The target is a PRC-barrel domain-containing protein: MSDSIWGYQPTTGHTAGTDLIGYKVEATDGSIGKVDKHSDDVNSSYLVVDTGVWIFGKHVLLPAGTVKTVDQAERKIYVDLTKEQIKDSPEFDKDKHAGDAGYHEQVGSYYQSHRRV

The starting antibody Fv, with VH and VL each numbered sequentially, is: VH: QVQLVQSGAEVKKPGASVKVSCKASGYTFTDYFIHWVRQAPGQGLEWMGRIHPGTELIKYAPRLQDRVTMTRDTSTSTVYMELSSLRSEDTAVYYCARSDSSDSKRMYWGQGTTVTVSS VL: DVVMTQSPLSLPVTLGQPASISCKSSQSLVDFDGELQLNWFQQRPGQSPRRLIYEGSNRDSGVPDRFSGSGSGTDFTLKISRVEAEDVGVYYCMQDGDANRTFGQGTRLEIK

This is the structural model for those sequences.
Amino acid sequence: MSDSIWGYQPTTGHTAGTDLIGYKVEATDGSIGKVDKHSDDVNSSYLVVDTGVWIFGKHVLLPAGTVKTVDQAERKIYVDLTKEQIKDSPEFDKDKHAGDAGYHEQVGSYYQSHRRV
Amino acid sequence: QVQLVQSGAEVKKPGASVKVSCKASGYTFTDYFIHWVRQAPGQGLEWMGRIHPGTELIKYAPRLQDRVTMTRDTSTSTVYMELSSLRSEDTAVYYCARSDSSDSKRMYWGQGTTVTVSS
Amino acid sequence: DVVMTQSPLSLPVTLGQPASISCKSSQSLVDFDGELQLNWFQQRPGQSPRRLIYEGSNRDSGVPDRFSGSGSGTDFTLKISRVEAEDVGVYYCMQDGDANRTFGQGTRLEIK
Repeated sequence: MSDSIWGYQPTTGHTAGTDLIGYKVEATDGSIGKVDKHSDDVNSSYLVVDTGVWIFGKHVLLPAGTVKTVDQAERKIYVDLTKEQIKDSPEFDKDKHAGDAGYHEQVGSYYQSHRRV
Repeated sequence: QVQLVQSGAEVKKPGASVKVSCKASGYTFTDYFIHWVRQAPGQGLEWMGRIHPGTELIKYAPRLQDRVTMTRDTSTSTVYMELSSLRSEDTAVYYCARSDSSDSKRMYWGQGTTVTVSS
Repeated sequence: DVVMTQSPLSLPVTLGQPASISCKSSQSLVDFDGELQLNWFQQRPGQSPRRLIYEGSNRDSGVPDRFSGSGSGTDFTLKISRVEAEDVGVYYCMQDGDANRTFGQGTRLEIK
């Protein structure tokens, strides 16, 4: 069984092919931004989230395995992470890190370690 | 039409538990959060928590998290709220409410369930 | 916890006159894109609550346009432009900015 951090868990309500752009992303302690881009690639699924003014207008990458609920009714995505955990994640550069295997390994390891907490 | 129908009134002694049900109909049960809100006599509203029936994502109000449990049964389209170690201050009307949708922007509420805790 | 403080707690109003209810939060309710994480509810005597306003200023479906919400940061206002007899009840603000929800203590609106 794959427990990959890079795949949606079957309990999330995610439907393959759903356009998630513009969904609000909710941490356990508040909203963090909106989905700017996403990948549904097998074993490499993730969200790129525009954090607005929260992290100086930067983007963050969230592996699909961090998602707990995709709520199409309210157009929201809930992740099982705090805002601080997301803020402390390896810095994402959307021009350099999209498709970068080194970054993918680094951010994947970071979030995998926070699942155990 | 969306409906939330709650179980009937309960009288309990301190230290007991109560389990209130909220049966949903008229929509896809697994797509919407159900919230629980209570109101003590003559008092304001207090949010208790929410559950997503499709994914079982749950958030409890911090003041109640040690005593409240929310569950659901998808085969009957019913959510449950259980409050343990009851005290007299838990005497209240308990409401379930469904979250809105992007299409309708309307909340739906159950009729309320009166729970009385007295010795 | 985010504390929500309403004023006034009791609001007698003459039919046809405006009413204004204030709500203050203990921390900012502005999210990352400027939307207000603030809701207004009405509870008529003997009824379940009803949401009137979401995201600070947007009316729920079926809510008359005499109800309006406004605010910034930590200060929020619900206005009723012309109070009608059916508006009697208790009004609550509620924040949803920290994943919890907390209500104000309520404002009882009465016709004098």

All structures and effects on binding here are computed predictions, not measurements.

Problem: VL Asp33 forms a salt bridge with target Lys34. True or false: VL p.Asp33Gln is predicted to favor binding.

Solution: False; it is predicted to disfavor binding strongly, and no reliable pose emerges. Glutamine is polar but neutral, so the lost charge pairing is the likely cause. The starting design remains the incumbent, our best so far.

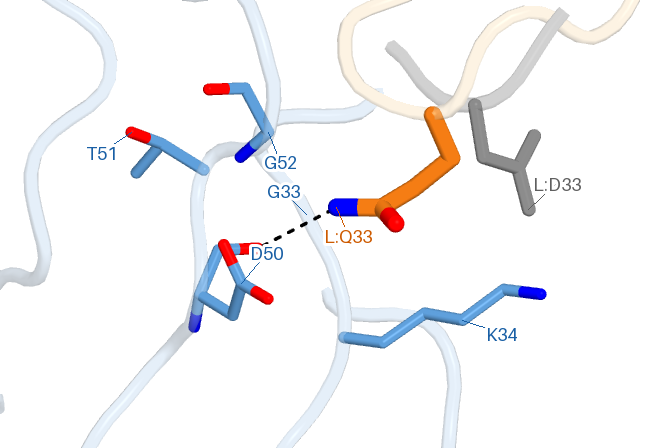
VL p.Asp33Gln near target Lys34 and Asp50, with the old side chain gray, the new one orange and target residues blue. Dashes in these pictures mark polar contacts in a single prediction; the description keeps to bonds found in a majority of the models.

Problem: VH Ser101 grazes target Ala73, VL Phe32 rests against target Lys24, Ser31, Gly33 and Lys34, and VL Ala99 skims target Thr28 to Gly30. Would VH p.Ser101Tyr with VL p.Phe32Asn and p.Ala99Asn strengthen the grip?

Solution: No, the predicted grip is far weaker, and the pose is uncertain. Losing the broadly packed ring is a plausible cause, though the changes cannot be separated.

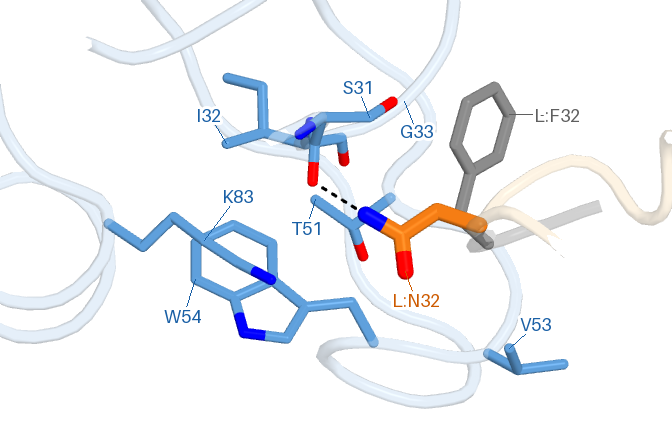
VL p.Phe32Asn near target Ser31, Gly33 and Val53.

Problem: VH Tyr32 and, lightly, VH Ser101 touch target Ala73; VL Glu35 pairs with target Lys24, and VL Gln37 brushes target Ser31. Is VH p.Tyr32Glu and p.Ser101Lys with VL p.Glu35Trp and p.Gln37His an upgrade?

Solution: No, it is a large predicted downgrade, with no dependable placement. Tryptophan cannot replace the salt bridge to target Lys24, which may contribute.

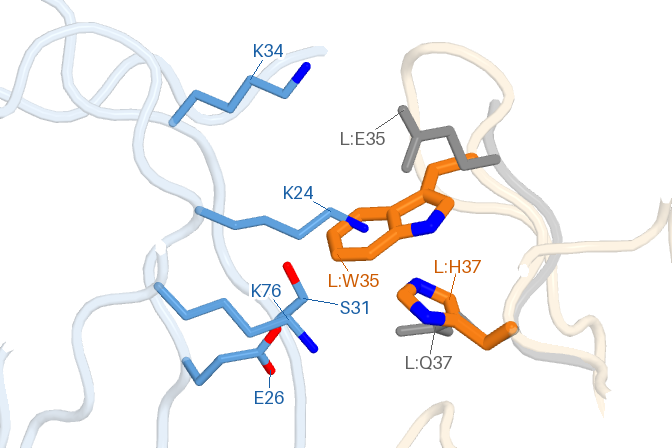
VL p.Glu35Trp and p.Gln37His, laid onto the earlier pose near target Lys24 and Ser31.

Problem: VH Asp100 sits near the like charge of target Glu74, VL Gly97 has no stable contact, and VL Asp98 grazes target Asp29. Is VH p.Asp100Glu with VL p.Gly97Phe and p.Asp98Gln affinity-enhancing, affinity-reducing or affinity-neutral?

Solution: Affinity-reducing, in the prediction. No trustworthy pose shows why, but glutamate retains the negative charge, and a ring replacing glycine may strain its loop.

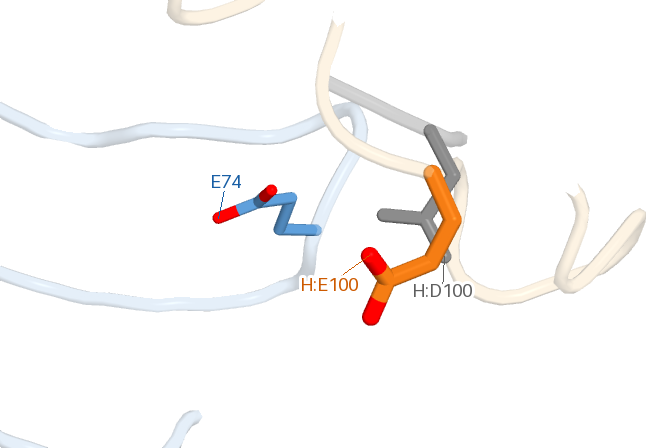
VH p.Asp100Glu beside target Glu74.

Problem: VH Ser99 hydrogen-bonds to target Glu74, VH Asp100 lies near that same acid, and VL Gln37 brushes target Ser31. True or false: VH p.Ser99Asn and p.Asp100Phe with VL p.Gln37Glu would favor binding.

Solution: True; predicted binding improves, and this mutant becomes the incumbent. VH Asn99 keeps the hydrogen bond, VH Phe100 lies against target Glu74, and VL Glu37 still only brushes target Ser31. VL Phe32 also gains a backbone hydrogen bond with target Val53. Relief of charge repulsion may help, though no change is tested alone.

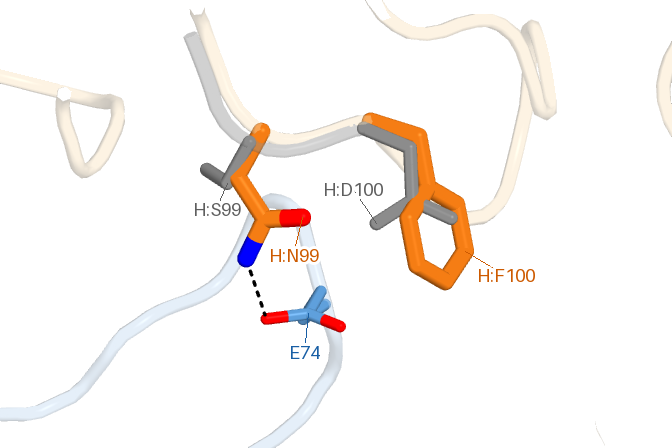
VH p.Asp100Phe and p.Ser99Asn beside target Glu74.

Problem: VH Tyr32 leans on target Ala73, VH Asn99 hydrogen-bonds to target Glu74, VH Ser104 has no lasting contact, and VL Asp98 grazes target Asp29. Would VH p.Tyr32His, p.Asn99Gly and p.Ser104Glu with VL p.Asp98Gln tighten the grip?

Solution: No, the modelled grip weakens sharply, and the pose is unresolved. Glycine removes a hydrogen-bonding side chain and may loosen CDR-H3.

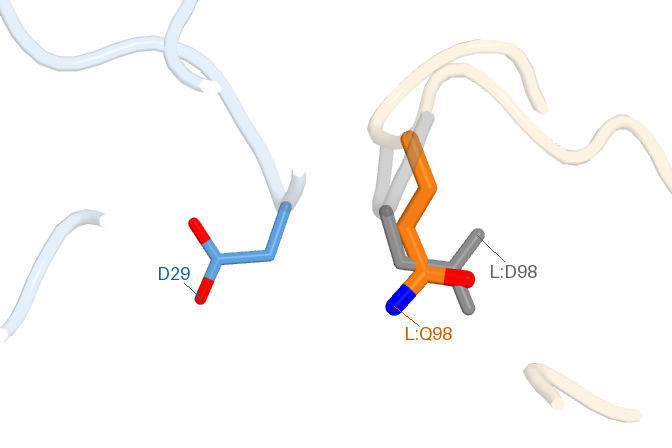
VL p.Asp98Gln, laid onto the earlier pose beside target Asp29.

Problem: VH Thr55 touches target Thr12 and hydrogen-bonds to target Thr69, while VH Lys59 skims target Thr28. VL Phe32 nestles among target Lys24, Ser31 to Lys34 and Thr51, and VL Ala99 meets target Asp29. Is VH p.Thr55Leu and p.Lys59Thr with VL p.Phe32Leu and p.Ala99His an upgrade?

Solution: No, it is a steep computed downgrade without a credible pose. Leucine offers neither threonine's hydroxyl nor phenylalanine's flat face, so both sites may suffer.

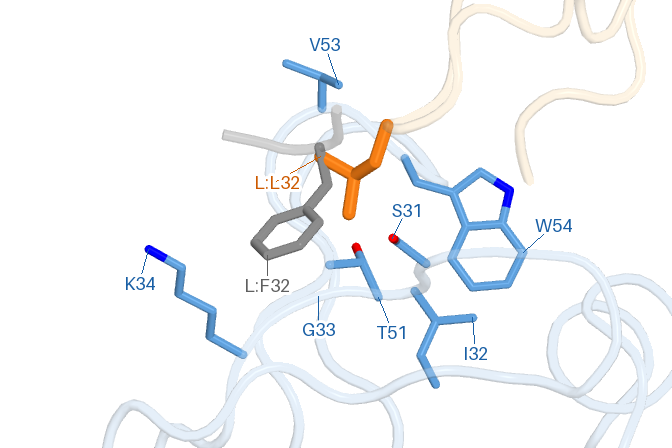
VL p.Phe32Leu near target Ser31, Lys34 and Thr51.

Problem: VH Asp31 grazes target Asp71 and Ala73. That alanine also touches VH Ser101 and bonds to the backbone of VH Ser102, while VL Phe32 covers the patch around target Gly33. How would you categorise VH p.Asp31Ser, p.Ser101Arg and p.Ser102Thr with VL p.Phe32Val?

Solution: Strongly affinity-reducing, by prediction. The complex cannot be placed with confidence; one possibility is that valine is too short to cover the ring's patch.

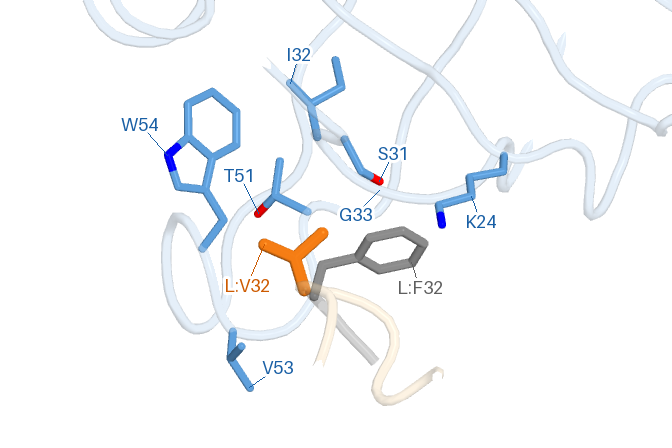
VL p.Phe32Val near target Lys24, Gly33 and Val53.

Problem: VH Ser102 shares a backbone hydrogen bond with target Ala73. True or false: VH p.Ser102Ala would favor binding relative to the incumbent.

Solution: True; computed binding improves, and the change is carried forward. VH Ala102 keeps the backbone bond and settles against target Glu74 and Arg75. The hydroxyl appears dispensable, and a methyl group probably fits more snugly.

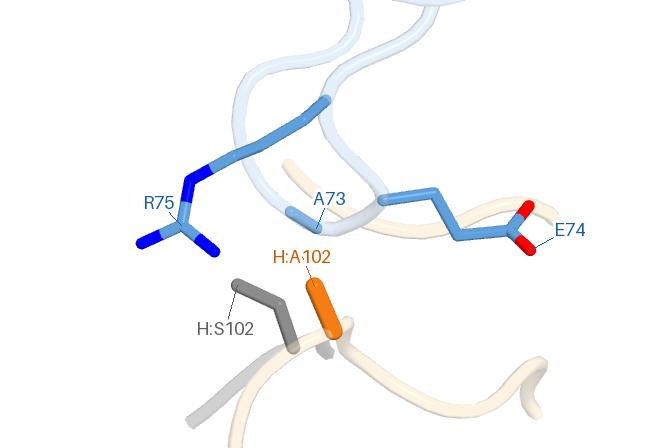
VH p.Ser102Ala with target Ala73, Glu74 and Arg75.

Problem: VH Phe33 rests on target Tyr78 and VH Ser101 on target Ala73; VL Asp33 pairs with target Lys34, and VL Gly97 skims target Gly30. Would VH p.Phe33Met and p.Ser101Arg with VL p.Asp33Gly and p.Gly97Ala strengthen the grip?

Solution: No, the predicted grip is much weaker. VH Met33 still meets target Tyr78, but VL Gly33 loses the salt bridge, VL Phe32 leaves target Lys24, and VH Arg101 approaches the positive target Lys24 and Lys76. These costs apparently outweigh new salt bridges elsewhere, to target Glu26 and Lys24.

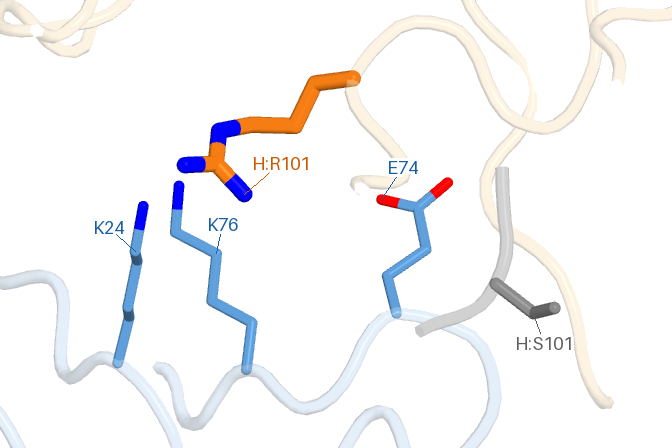
VH p.Ser101Arg near target Lys24, Glu74 and Lys76, with the old binder laid onto the new pose.

Problem: VH Tyr32 lies against target Ala73 and VH Phe100 against target Glu74, while VL Asp98 brushes target Asp29 and Gly30. Is VH p.Tyr32His and p.Phe100Tyr with VL p.Asp98Glu an upgrade?

Solution: No, it is a predicted downgrade. VH His32 keeps its contact, but VH Tyr100 only grazes the target, VL Glu98 has no steady partner, and VL Ala99 loses its packing against target Asp29. Looser contact at both CDR3 loops may explain the result.

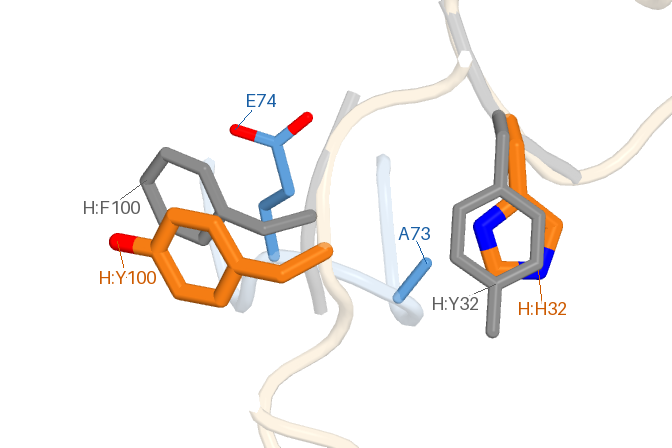
VH p.Tyr32His and p.Phe100Tyr with target Ala73 and Glu74.

Problem: VH His52 contacts target Thr69, VH Leu57 lies across target Lys68 and Tyr78, VH Asp103 pairs with target Arg75, and VL Asp98 skims target Asp29 and Gly30. Is VH p.His52Ser, p.Leu57His and p.Asp103Trp with VL p.Asp98Leu affinity-enhancing, affinity-reducing or affinity-neutral?

Solution: It is computed to be severely affinity-reducing, with no settled pose. Reduced CDR-H2 packing and a lost salt bridge are both candidate causes.

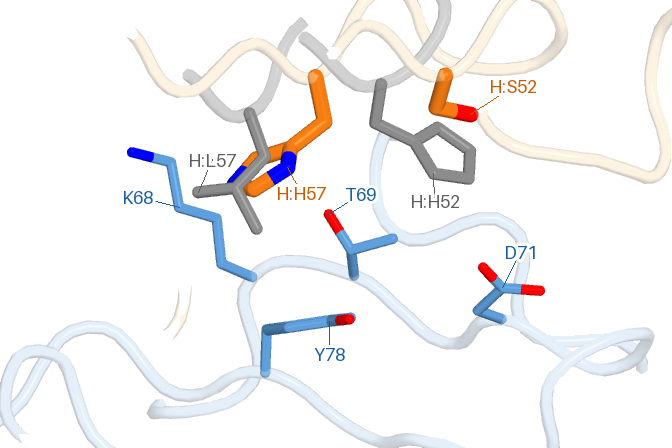
VH p.Leu57His and p.His52Ser near target Lys68, Thr69 and Tyr78.

Problem: VH Tyr32 touches target Ala73, VH Leu57 touches target Lys68 and Tyr78, and VL Glu55 just reaches target Lys24. True or false: VH p.Tyr32Phe and p.Leu57His with VL p.Glu55Lys would favor binding.

Solution: False; predicted binding falls greatly. Both VH positions keep their packing, and VH His57 even adds a hydrogen bond to target Thr69. VL Lys55, however, puts a positive charge beside target Lys24, making repulsion a reasonable suspect.

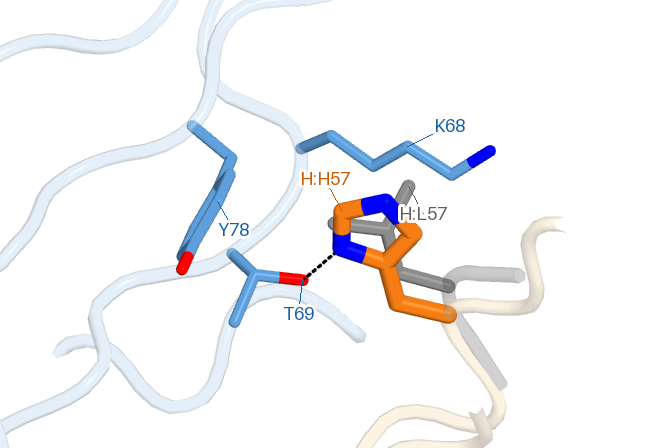
VH p.Leu57His with target Lys68, Thr69 and Tyr78.

Problem: VH Leu57 rests on target Lys68 and Tyr78, and VH Phe100 on target Glu74; VH Pro53 and Ser104 make no consistent contact. Would VH p.Pro53Ala, p.Leu57Asp, p.Phe100Thr and p.Ser104Asp strengthen the grip?

Solution: Yes, modelled binding strengthens, and this mutant becomes the incumbent. VH Asp57 forms a salt bridge with target Lys68 and a hydrogen bond with target Thr69. VH Thr100 hydrogen-bonds to target Glu74, and VH Thr55 now reaches target Thr11. The new polar pairings probably help, although VH Ala53 and Asp104, still without steady contacts, could act through loop shape.

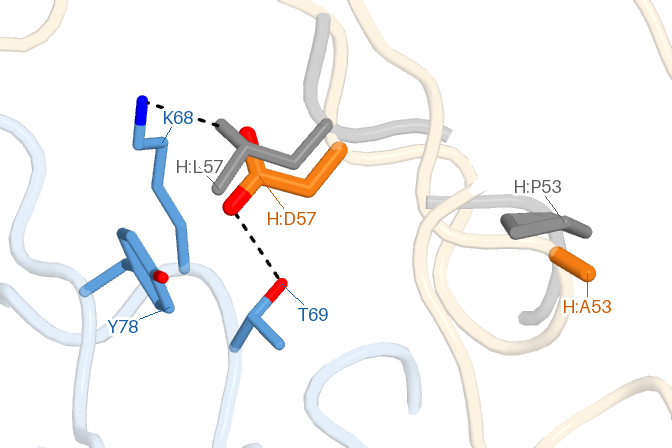
VH p.Leu57Asp and p.Pro53Ala with target Lys68, Thr69 and Tyr78.

Problem: VH Tyr32 and Ser101 both sit against target Ala73, and VL Asp31 forms a salt bridge with target Lys24. Is VH p.Tyr32Lys and p.Ser101Arg with VL p.Asp31Glu an upgrade?

Solution: No, it is a major predicted downgrade, and the placement is unreliable. Long cationic side chains may fit poorly around target Ala73, and the longer acid may misalign its salt bridge.

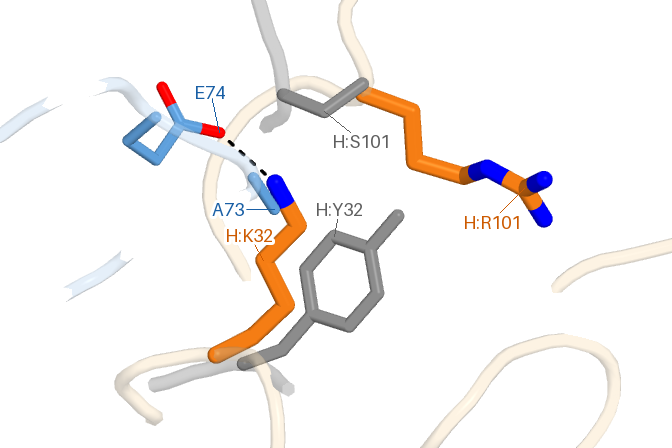
VH p.Ser101Arg and p.Tyr32Lys near target Ala73 and Glu74.

Problem: VH His52 touches target Thr69, VH Thr100 hydrogen-bonds to target Glu74, VH Ala102 meets target Ala73 and Arg75, and VL Phe32 covers the patch around target Gly33. How would you categorise VH p.His52Pro, p.Thr100Ile and p.Ala102Gln with VL p.Phe32Met?

Solution: Strongly affinity-reducing in the prediction, with no convincing pose. Any change could contribute: proline constrains the backbone, isoleucine lacks a hydroxyl, glutamine adds bulk, and methionine has no ring.

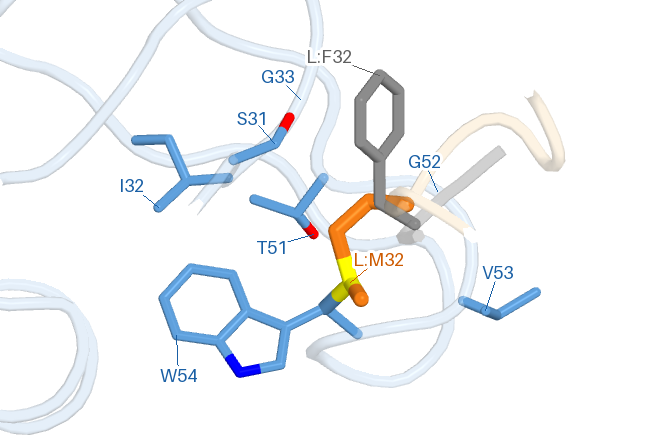
VL p.Phe32Met near target Ser31, Gly33 and Val53.

The incumbent is now the overall best, predicted to bind far better than the start and with a confidently modelled interface. It carries VH p.Pro53Ala, p.Leu57Asp, p.Ser99Asn, p.Asp100Thr, p.Ser102Ala and p.Ser104Asp, plus VL p.Gln37Glu: VH: QVQLVQSGAEVKKPGASVKVSCKASGYTFTDYFIHWVRQAPGQGLEWMGRIHAGTEDIKYAPRLQDRVTMTRDTSTSTVYMELSSLRSEDTAVYYCARNTSADDKRMYWGQGTTVTVSS VL: DVVMTQSPLSLPVTLGQPASISCKSSQSLVDFDGELELNWFQQRPGQSPRRLIYEGSNRDSGVPDRFSGSGSGTDFTLKISRVEAEDVGVYYCMQDGDANRTFGQGTRLEIK

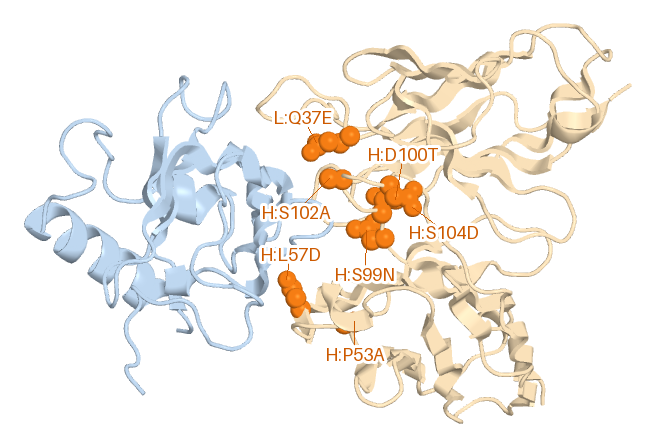
The whole final complex, with the target pale blue, the binder pale orange and side chains that differ from the start as orange spheres.

What, then, does this target want? In CDR-L1, the predictions favor an aromatic ring flanked by acids: VL Phe32 on the patch around target Gly33, VL Asp31 and Glu35 at target Lys24, and VL Asp33 at target Lys34. Of these, only VL Asp33 is tested alone.

In CDR-H3, they favor neutral hydrogen-bond donors, VH Asn99 and Thr100, facing target Glu74, and small residues, VH Ser101 and Ala102, against target Ala73. VH Ala102 is the only gain traced to a single change. In CDR-H2, the favored design pairs VH Asp57 with target Lys68 and keeps polar VH His52 and Thr55 on target Thr69. The CDR-H1 rings, VH Tyr32 and Phe33, rest on target Ala73 and Tyr78 respectively.

The predictions disfavor neutralising VL Asp33. Less certainly, because those changes come in groups, they also disfavor replacing VL Phe32, enlarging VH Ser101, keeping an acid at VH position 100, and bringing positive charge near target Lys24 or Lys76.